Target: minor tail protein from Anayavirus, possibly a single domain of it.

Target sequence: MTPTAGRIVQFVPPNVSAADAEAEARPALITDVLSASTGLVSLCVFTTTGFAWPQEVAHADTPTPGCWNWPPRV

Starting minibinder sequence: SLSIIEQKRRALSYAKKFLKKLEKYIESGSSSSEEDEGDDEDVEAFVAMLSKAGGGKSKKTLKEFAATLKKNIKIAEKELEKELS

Predicted structure:
Amino acid sequence: MTPTAGRIVQFVPPNVSAADAEAEARPALITDVLSASTGLVSLCVFTTTGFAWPQEVAHADTPTPGCWNWPPRV
Amino acid sequence: SLSIIEQKRRALSYAKKFLKKLEKYIESGSSSSEEDEGDDEDVEAFVAMLSKAGGGKSKKTLKEFAATLKKNIKIAEKELEKELS
Repeated sequence: MTPTAGRIVQFVPPNVSAADAEAEARPALITDVLSASTGLVSLCVFTTTGFAWPQEVAHADTPTPGCWNWPPRV
Repeated sequence: SLSIIEQKRRALSYAKKFLKKLEKYIESGSSSSEEDEGDDEDVEAFVAMLSKAGGGKSKKTLKEFAATLKKNIKIAEKELEKELS
């Protein structure tokens, strides 16, 4: 699926273990697509205390520390 | 290249649109719309994400998230407006 600005995705903080990645995934919004072919993006992550702005975030197929992934669809 | 100010402006515009859809979902219990082809999926996927964290389909939990998002959007807009003036 091609990343586009405005889409809601999951982002996993880089400081969690791979075993905890799915549980630690946060909702985020794609703010810019840096490479559509590789899935490199900039994000706005929704936190309880504000927004985080991770840059140059790589795509992963599953929840992965430091990466974004497409959330499961219903 | 896209400056950080412009990235924030785009993000806030998108976040406001998402917030409105989330608020409609909370009010009606679904995100159904005949003209909605991708954005409804984002709201439903978001709700599913919160269900995994516990209580995601609870009206109270969704309202609390929406209120927090709304507050954070307003704060970020005021800070951005201040930087541009």

All structures and effects described here are computational predictions, and none has been confirmed by experiment.

## Step 1: L69Y + N72L

On binder helix 3, Leu69 rests against target Phe46 and Phe51, and Asn72 against target Gly50 and Phe51. Replacing both leaves predicted binding about the same, so the starting design remains the parent, the design on which the next step builds. Tyr69 keeps both aromatic contacts and hydrogen-bonds to the backbone of target Thr47, while Leu72 touches only Phe51. Losses elsewhere, including binder Arg10's bond to the target Thr31 backbone, may offset the gain.

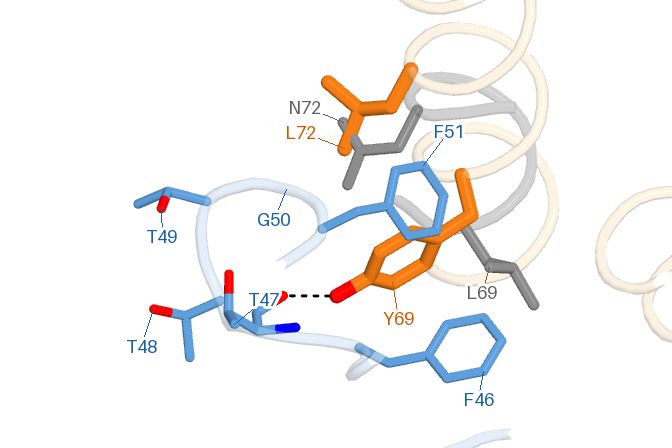
L69Y + N72L beside target residues Phe46 to Phe51, with old side chains gray, new ones orange and the target blue. The close-ups each come from a single predicted structure, whose polar contacts are dashed; the text counts only contacts that most of the models share.

## Step 2: A45T + F46Y

Binder Ala45 and Phe46, on helix 2, lie against target Pro71 and Pro27, respectively. The predicted effect is neutral, and the parent stays. Thr45 and Tyr46 meet the same prolines, and neither added hydroxyl finds a hydrogen-bond partner on the target, which may be why little changes.

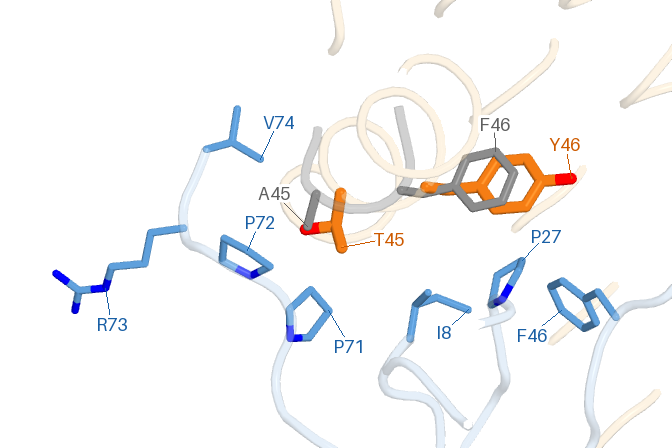
A45T + F46Y with target residues including Pro27, Phe46 and Pro71.

## Step 3: A11T + E41T

Ala11 on binder helix 1 sits against target Cys44 and Trp53, whereas Glu41 on helix 2 has no lasting target contact. This variant is predicted to bind worse and is dropped. Thr11 keeps alanine's partners and adds target Thr31, and Thr41 remains unengaged. A branched, polar side chain may fit poorly at position 11, though losing the charge at 41 could also matter.

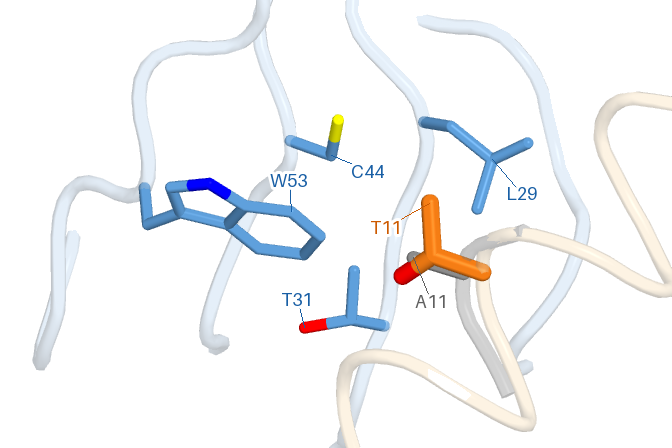
A11T among target Leu29, Thr31, Cys44 and Trp53.

## Step 4: D42N + F65Y

Asp42 on binder helix 2 touches target Arg7 and Ile8 and forms a salt bridge with the arginine. Phe65 on helix 3 contacts target Pro27 and Phe46. Predicted binding is stronger, and the variant becomes the parent. Asn42 trades the salt bridge for hydrogen bonds to the backbone of target Gly6 and Ile8, while Tyr65 retains only Phe46. An amide can both donate and accept hydrogen bonds, which probably suits this exposed backbone, although the step does not separate the two substitutions.

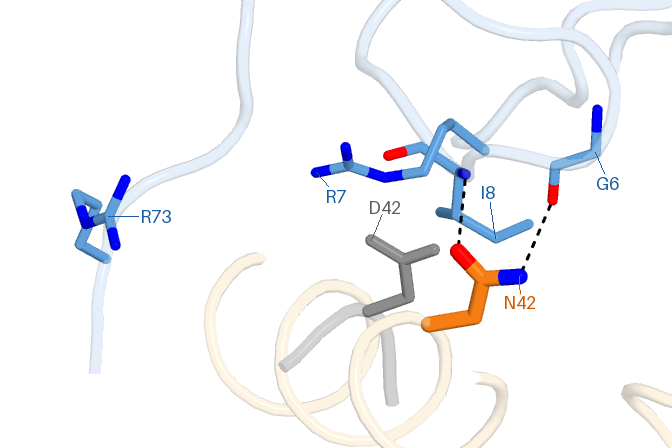
D42N with target Gly6, Arg7, Ile8 and Arg73.

## Step 5: I4V + Y65L

Both substitutions shrink binder side chains: Ile4 on helix 1, which touches target Trp53, and Tyr65, which touches target Phe46. The predicted effect is strongly negative, so the parent is kept. Neither Val4 nor Leu65 holds a steady contact, and binder Lys52 loses its salt bridge to target Glu22. The shorter side chains are hydrophobic but apparently cannot reach the target's rings.

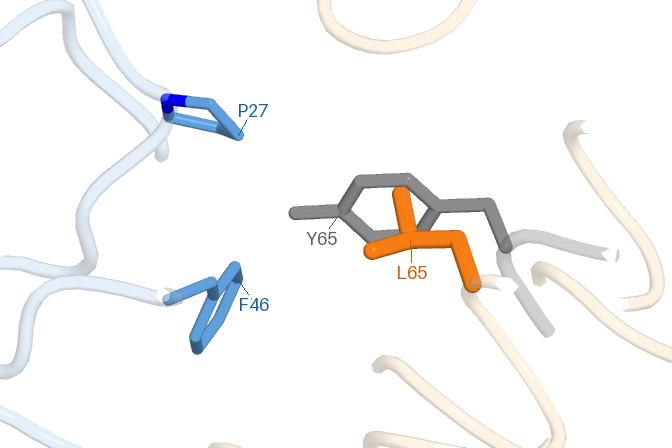
Y65L near target Pro27 and Phe46.

## Step 6: I4S + N42Y

In the parent, Ile4 leans on target Trp53, and Asn42 bonds to the backbone of target Gly6 and Ile8. Changing both is expected to reduce affinity greatly, and neither substitution is retained. Ser4 loses the tryptophan. Tyr42 hydrogen-bonds to target Arg7 but gives up the backbone bonds. Either the lost hydrophobic contact or the missing amide could account for the drop.

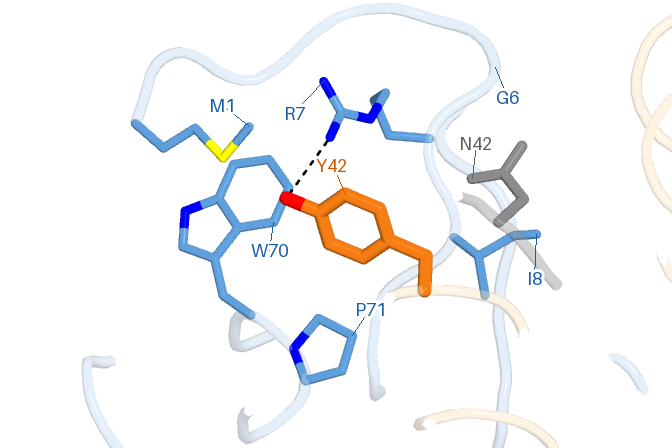
N42Y with target residues including Gly6, Arg7, Ile8 and Trp70.

## Step 7: K8R + E41D

Lys8 on binder helix 1 lies along target Trp53, and binder Glu41 only grazes target Arg7. Although both charges are preserved, predicted binding is weaker and the parent stands. Arg8 still meets Trp53, and Asp41 just brushes target Val74. Binder Leu2, Gln7 and Arg10 lose hydrogen bonds to the target's Thr31–Asp32 segment, suggesting that helix 1 sits less well.

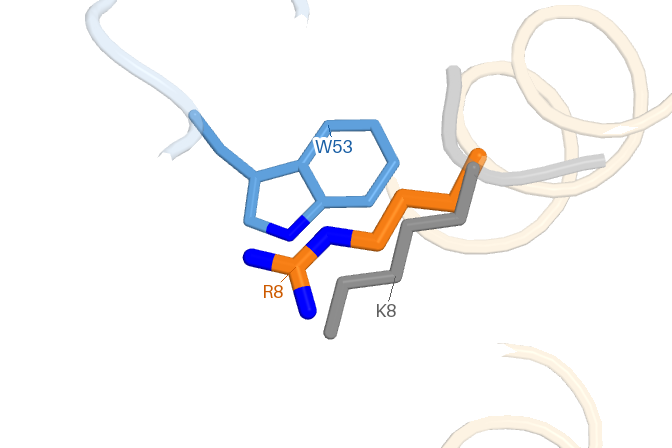
K8R beside target Trp53.

## Step 8: N42I + L69F

This step replaces binder Asn42, bonded to the backbone of target Gly6 and Ile8, and binder Leu69, set against target Phe46 and Phe51. The variant is predicted to bind far worse and is discarded. Ile42 touches Ile8, but its side chain cannot hydrogen-bond. Phe69 keeps both partners, while binder Leu12 and Phe18 lose their contacts with those rings. As in step 6, the missing amide is a likely cause, though crowding by Phe69 may contribute.

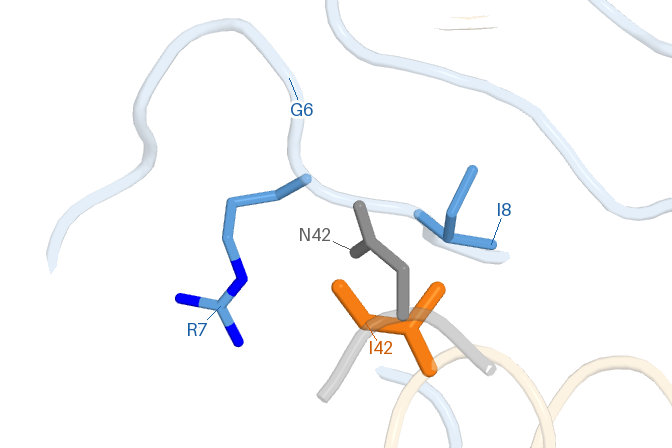
N42I next to target Gly6, Arg7 and Ile8.

## Step 9: L2W + K8R

Leu2, in the binder's N-terminal loop, rests on target Asp32 and bonds to it through its own backbone. Binder Lys8 contacts target Trp53. The pair is predicted to diminish binding and is not carried forward. Trp2 hardly reaches Asp32, Arg8 stays on Trp53, and binder Gln7 loses its hydrogen bonds to target Thr31 and Gln55. The bulkier residues may unsettle this polar network.

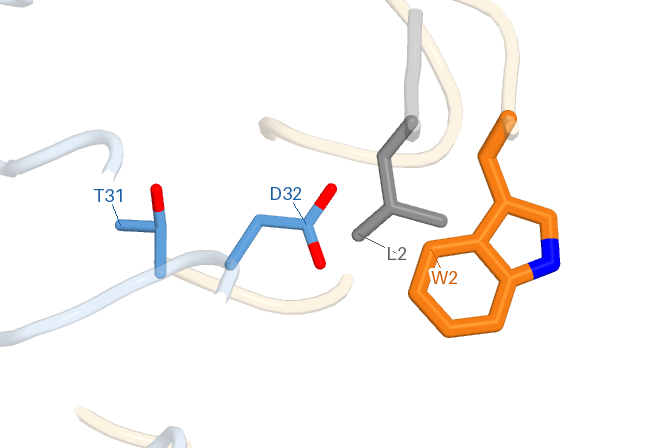
L2W near target Thr31 and Asp32.

## Step 10: A15I + A76L

Ala15 on binder helix 1 makes only glancing contact with target Leu29, and Ala76 on helix 3 touches target Phe51. Enlarging both is expected to enhance affinity, and the variant takes over as parent. Ile15 reaches target Phe46 and Phe51, while Leu76 spans target Phe51 and Trp53. Together they probably cover the aromatic patch more fully, outweighing contacts lost by binder Leu12, Phe18 and Thr68.

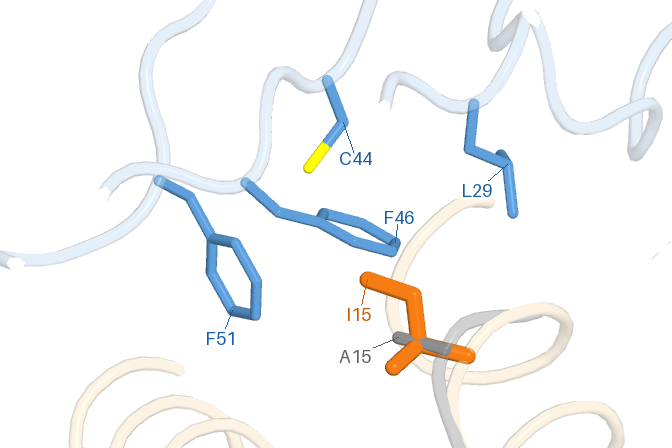
A15I among target Leu29, Cys44, Phe46 and Phe51.

## Step 11: A45K + F46H

On helix 2, binder Ala45 meets target Pro71, and binder Phe46 meets target Pro27. The predicted effect is negative, leaving the parent in place. Both proline contacts survive, with Lys45 adding target Val74 and His46 adding target Phe46. The contacts offer no clear explanation, but placing polar groups against a nonpolar surface may carry a desolvation cost.

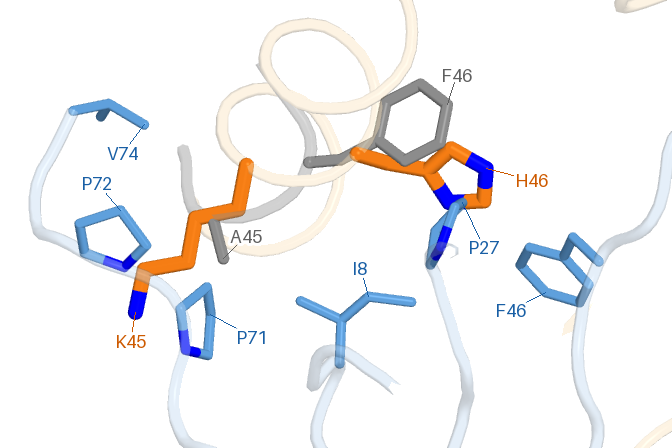
A45K + F46H with target residues including Pro27, Phe46, Pro71 and Val74.

## Step 12: L2H + A11W

The parent's Leu2 holds target Asp32, and its Ala11 faces target Cys44 and Trp53. Predicted binding is much weaker, and the variant is set aside. His2 has no stable contact. Trp11 touches target Thr31 and Trp53 and bonds to Asp32, but leaves Cys44, and binder Arg10 loses its bond to the Thr31 backbone. Taken with step 3, this suggests little room at position 11, although neither step changes it alone.

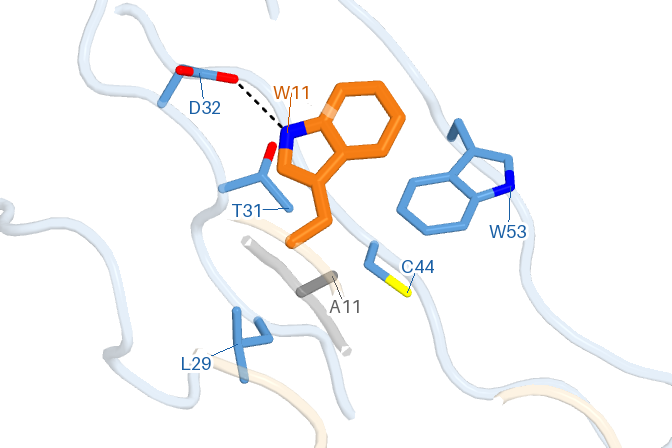
A11W with target Leu29, Thr31, Asp32, Cys44 and Trp53.

## Step 13: F18M + L69Q

Phe18 on binder helix 1 now only skims target Ile8 and Phe46, while binder Leu69 contacts target Phe46 and Phe51. These substitutions are expected to reduce affinity, so the parent remains. Met18 settles against both of its neighbors. Gln69 keeps Phe46 and bonds to the target Thr47 backbone, but loses Phe51. Tyr69 makes that bond in the neutral step 1 while keeping Phe51, so uncovering this ring may be the cost.

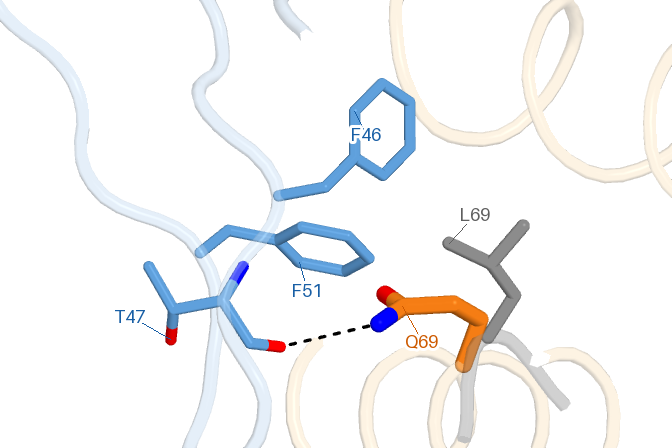
L69Q beside target Phe46, Thr47 and Phe51.

## Step 14: L2A + K8R

Binder Leu2 and Lys8 contact target Asp32 and Trp53, respectively. The variant is predicted to bind worse and is not kept. Ala2 lets go of Asp32, and Arg8 stays on Trp53. Binder Gln7 and Arg10 form new polar contacts with Asp32, but Arg10 loses its bond to target Thr31, and binder Ile4 leaves Trp53. All three variants containing K8R rearrange the helix 1 contacts, which casts suspicion on arginine without isolating it.

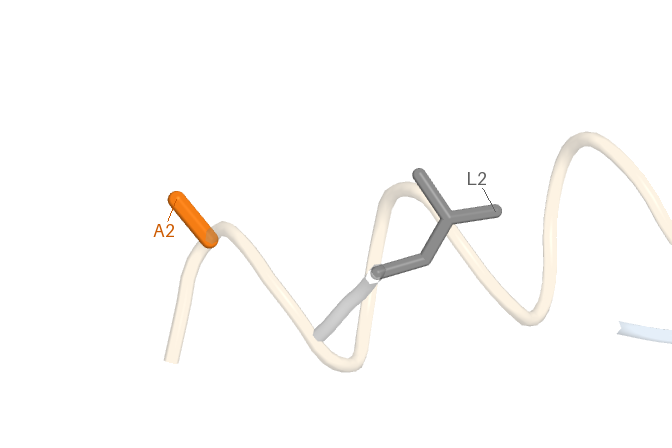
L2A with the parent overlaid on the new pose, where no target residue is near enough to draw.

## Step 15: Y14L + K52A

Tyr14 on binder helix 1 covers target Ala5, Gly6 and Leu29. Lys52 on helix 2 touches target Pro72 and forms a salt bridge with target Glu22. Predicted binding is essentially unchanged, and the parent is retained. Leu14 keeps Gly6 and Leu29, while Ala52 barely reaches Pro72. The salt bridge seems to add little, as is common for ion pairs exposed to water.

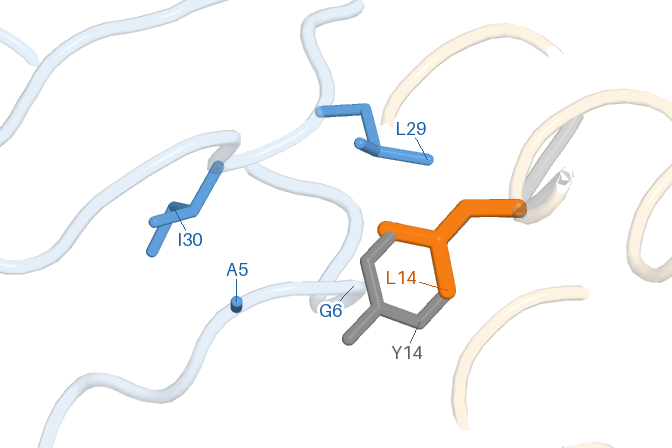
Y14L with target Ala5, Gly6, Leu29 and Ile30.

## Step 16: S1R + I4Y

At the binder's N-terminus, Ser1 lightly brushes target Asp32 and Leu34, and nearby Ile4 rests on target Trp53. The predicted effect is negative, and both substitutions are dropped. Arg1 lies against Leu34 and forms a salt bridge with target Glu56, while Tyr4 contacts target Gln55 instead of Trp53. As in steps 5 and 6, position 4 loses the tryptophan, which a new ion pair at the chain end may not repay.

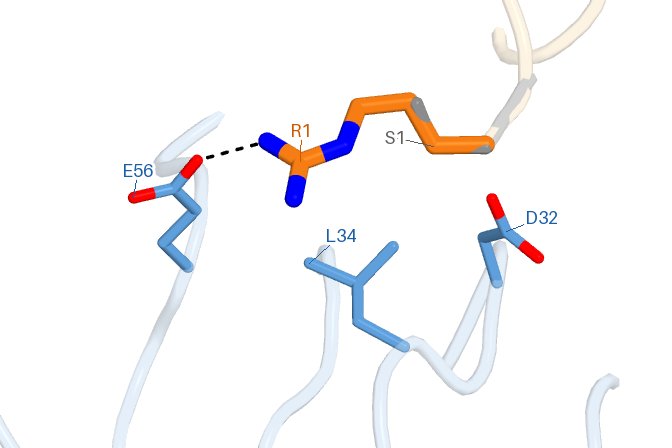
S1R near target Asp32, Leu34 and Glu56.

## Step 17: E44L + F46L

On binder helix 2, Glu44 has no consistent target contact, and Phe46 sits on target Pro27. The pair is predicted to boost binding and gives the new parent. Leu46 keeps Pro27, and Leu44 just grazes target Val74. On helix 3, binder Thr68 regains target Thr48, and binder Asn72 bonds to the target Thr47 backbone. The local contacts explain little, but a smaller residue at 46 may let helix 3 seat better.

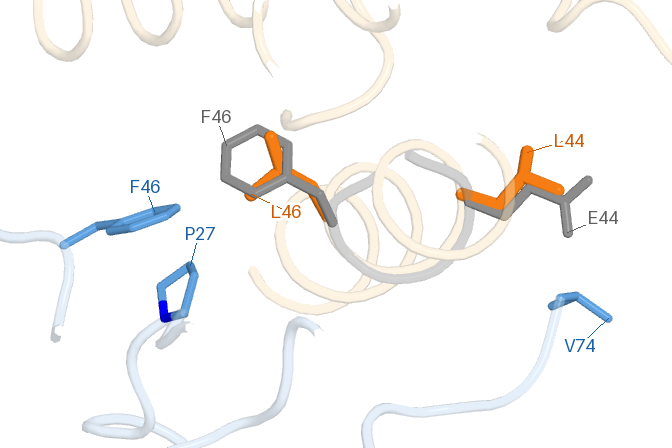
E44L + F46L with target Pro27, Phe46 and Val74.

## Step 18: E35D + M49I

Binder Glu35 lies in a loop with no steady target partner, while Met49 on helix 2 reaches target Val9, Gln10, Pro27 and Pro71. Expected affinity is about the same, and the parent stays. Asp35 is likewise unengaged. Ile49 loses only Val9, and binder Ala45 picks up target Ile8, so hydrophobic coverage is probably similar.

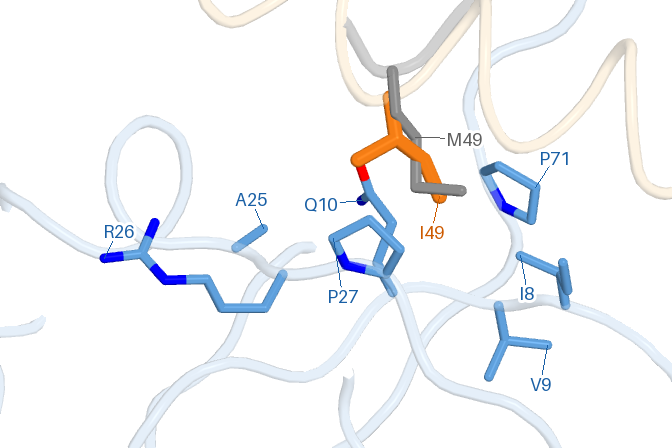
M49I with target residues including Val9, Gln10, Pro27 and Pro71.

## The resulting design and what the predictions favor

The best design comes from step 17. It carries A15I + D42N + E44L + F46L + F65Y + A76L and is predicted to bind far better than the start, with a confidently modelled interface.

Final sequence: SLSIIEQKRRALSYIKKFLKKLEKYIESGSSSSEEDEGDDENVLALVAMLSKAGGGKSKKTLKEYAATLKKNIKILEKELEKELS

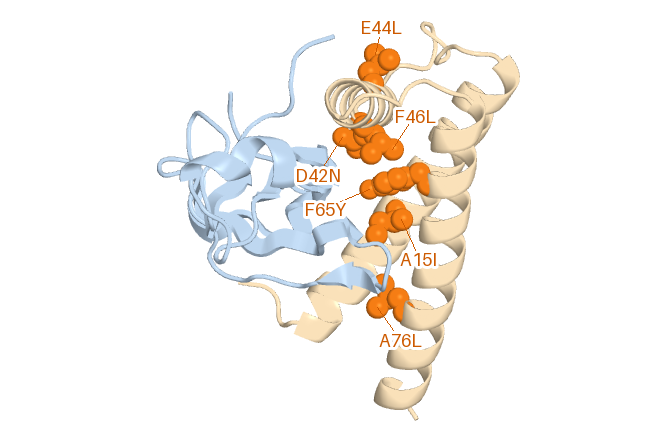
The whole final complex, with the target pale blue, the binder pale orange and side chains that differ from the start as orange spheres.

Because every step pairs two substitutions, preferences at single positions are inferences. The predictions favor hydrophobic coverage of target Phe46, Phe51 and Trp53 by side chains long enough to reach them: binder Ile4, Ile15, Tyr65, Leu69 and Leu76. Binder position 11, facing target Cys44 and Trp53, does best as a small alanine. Around target Pro27 and Pro71, nonpolar residues such as binder Ala45, Leu46 and Met49 or Ile49 are favored, and no ring is needed at 46.

Among polar contacts, the predictions favor binder Asn42 paired with the backbone of target Gly6 and Ile8. They also favor keeping binder Leu2, Gln7 and Arg10 bonded around target Thr31 and Asp32, with lysine at binder position 8. They disfavor replacing the amide at 42, enlarging 11, shortening 4 or 65, and trading contact with the target's aromatic rings for an extra hydrogen bond or salt bridge.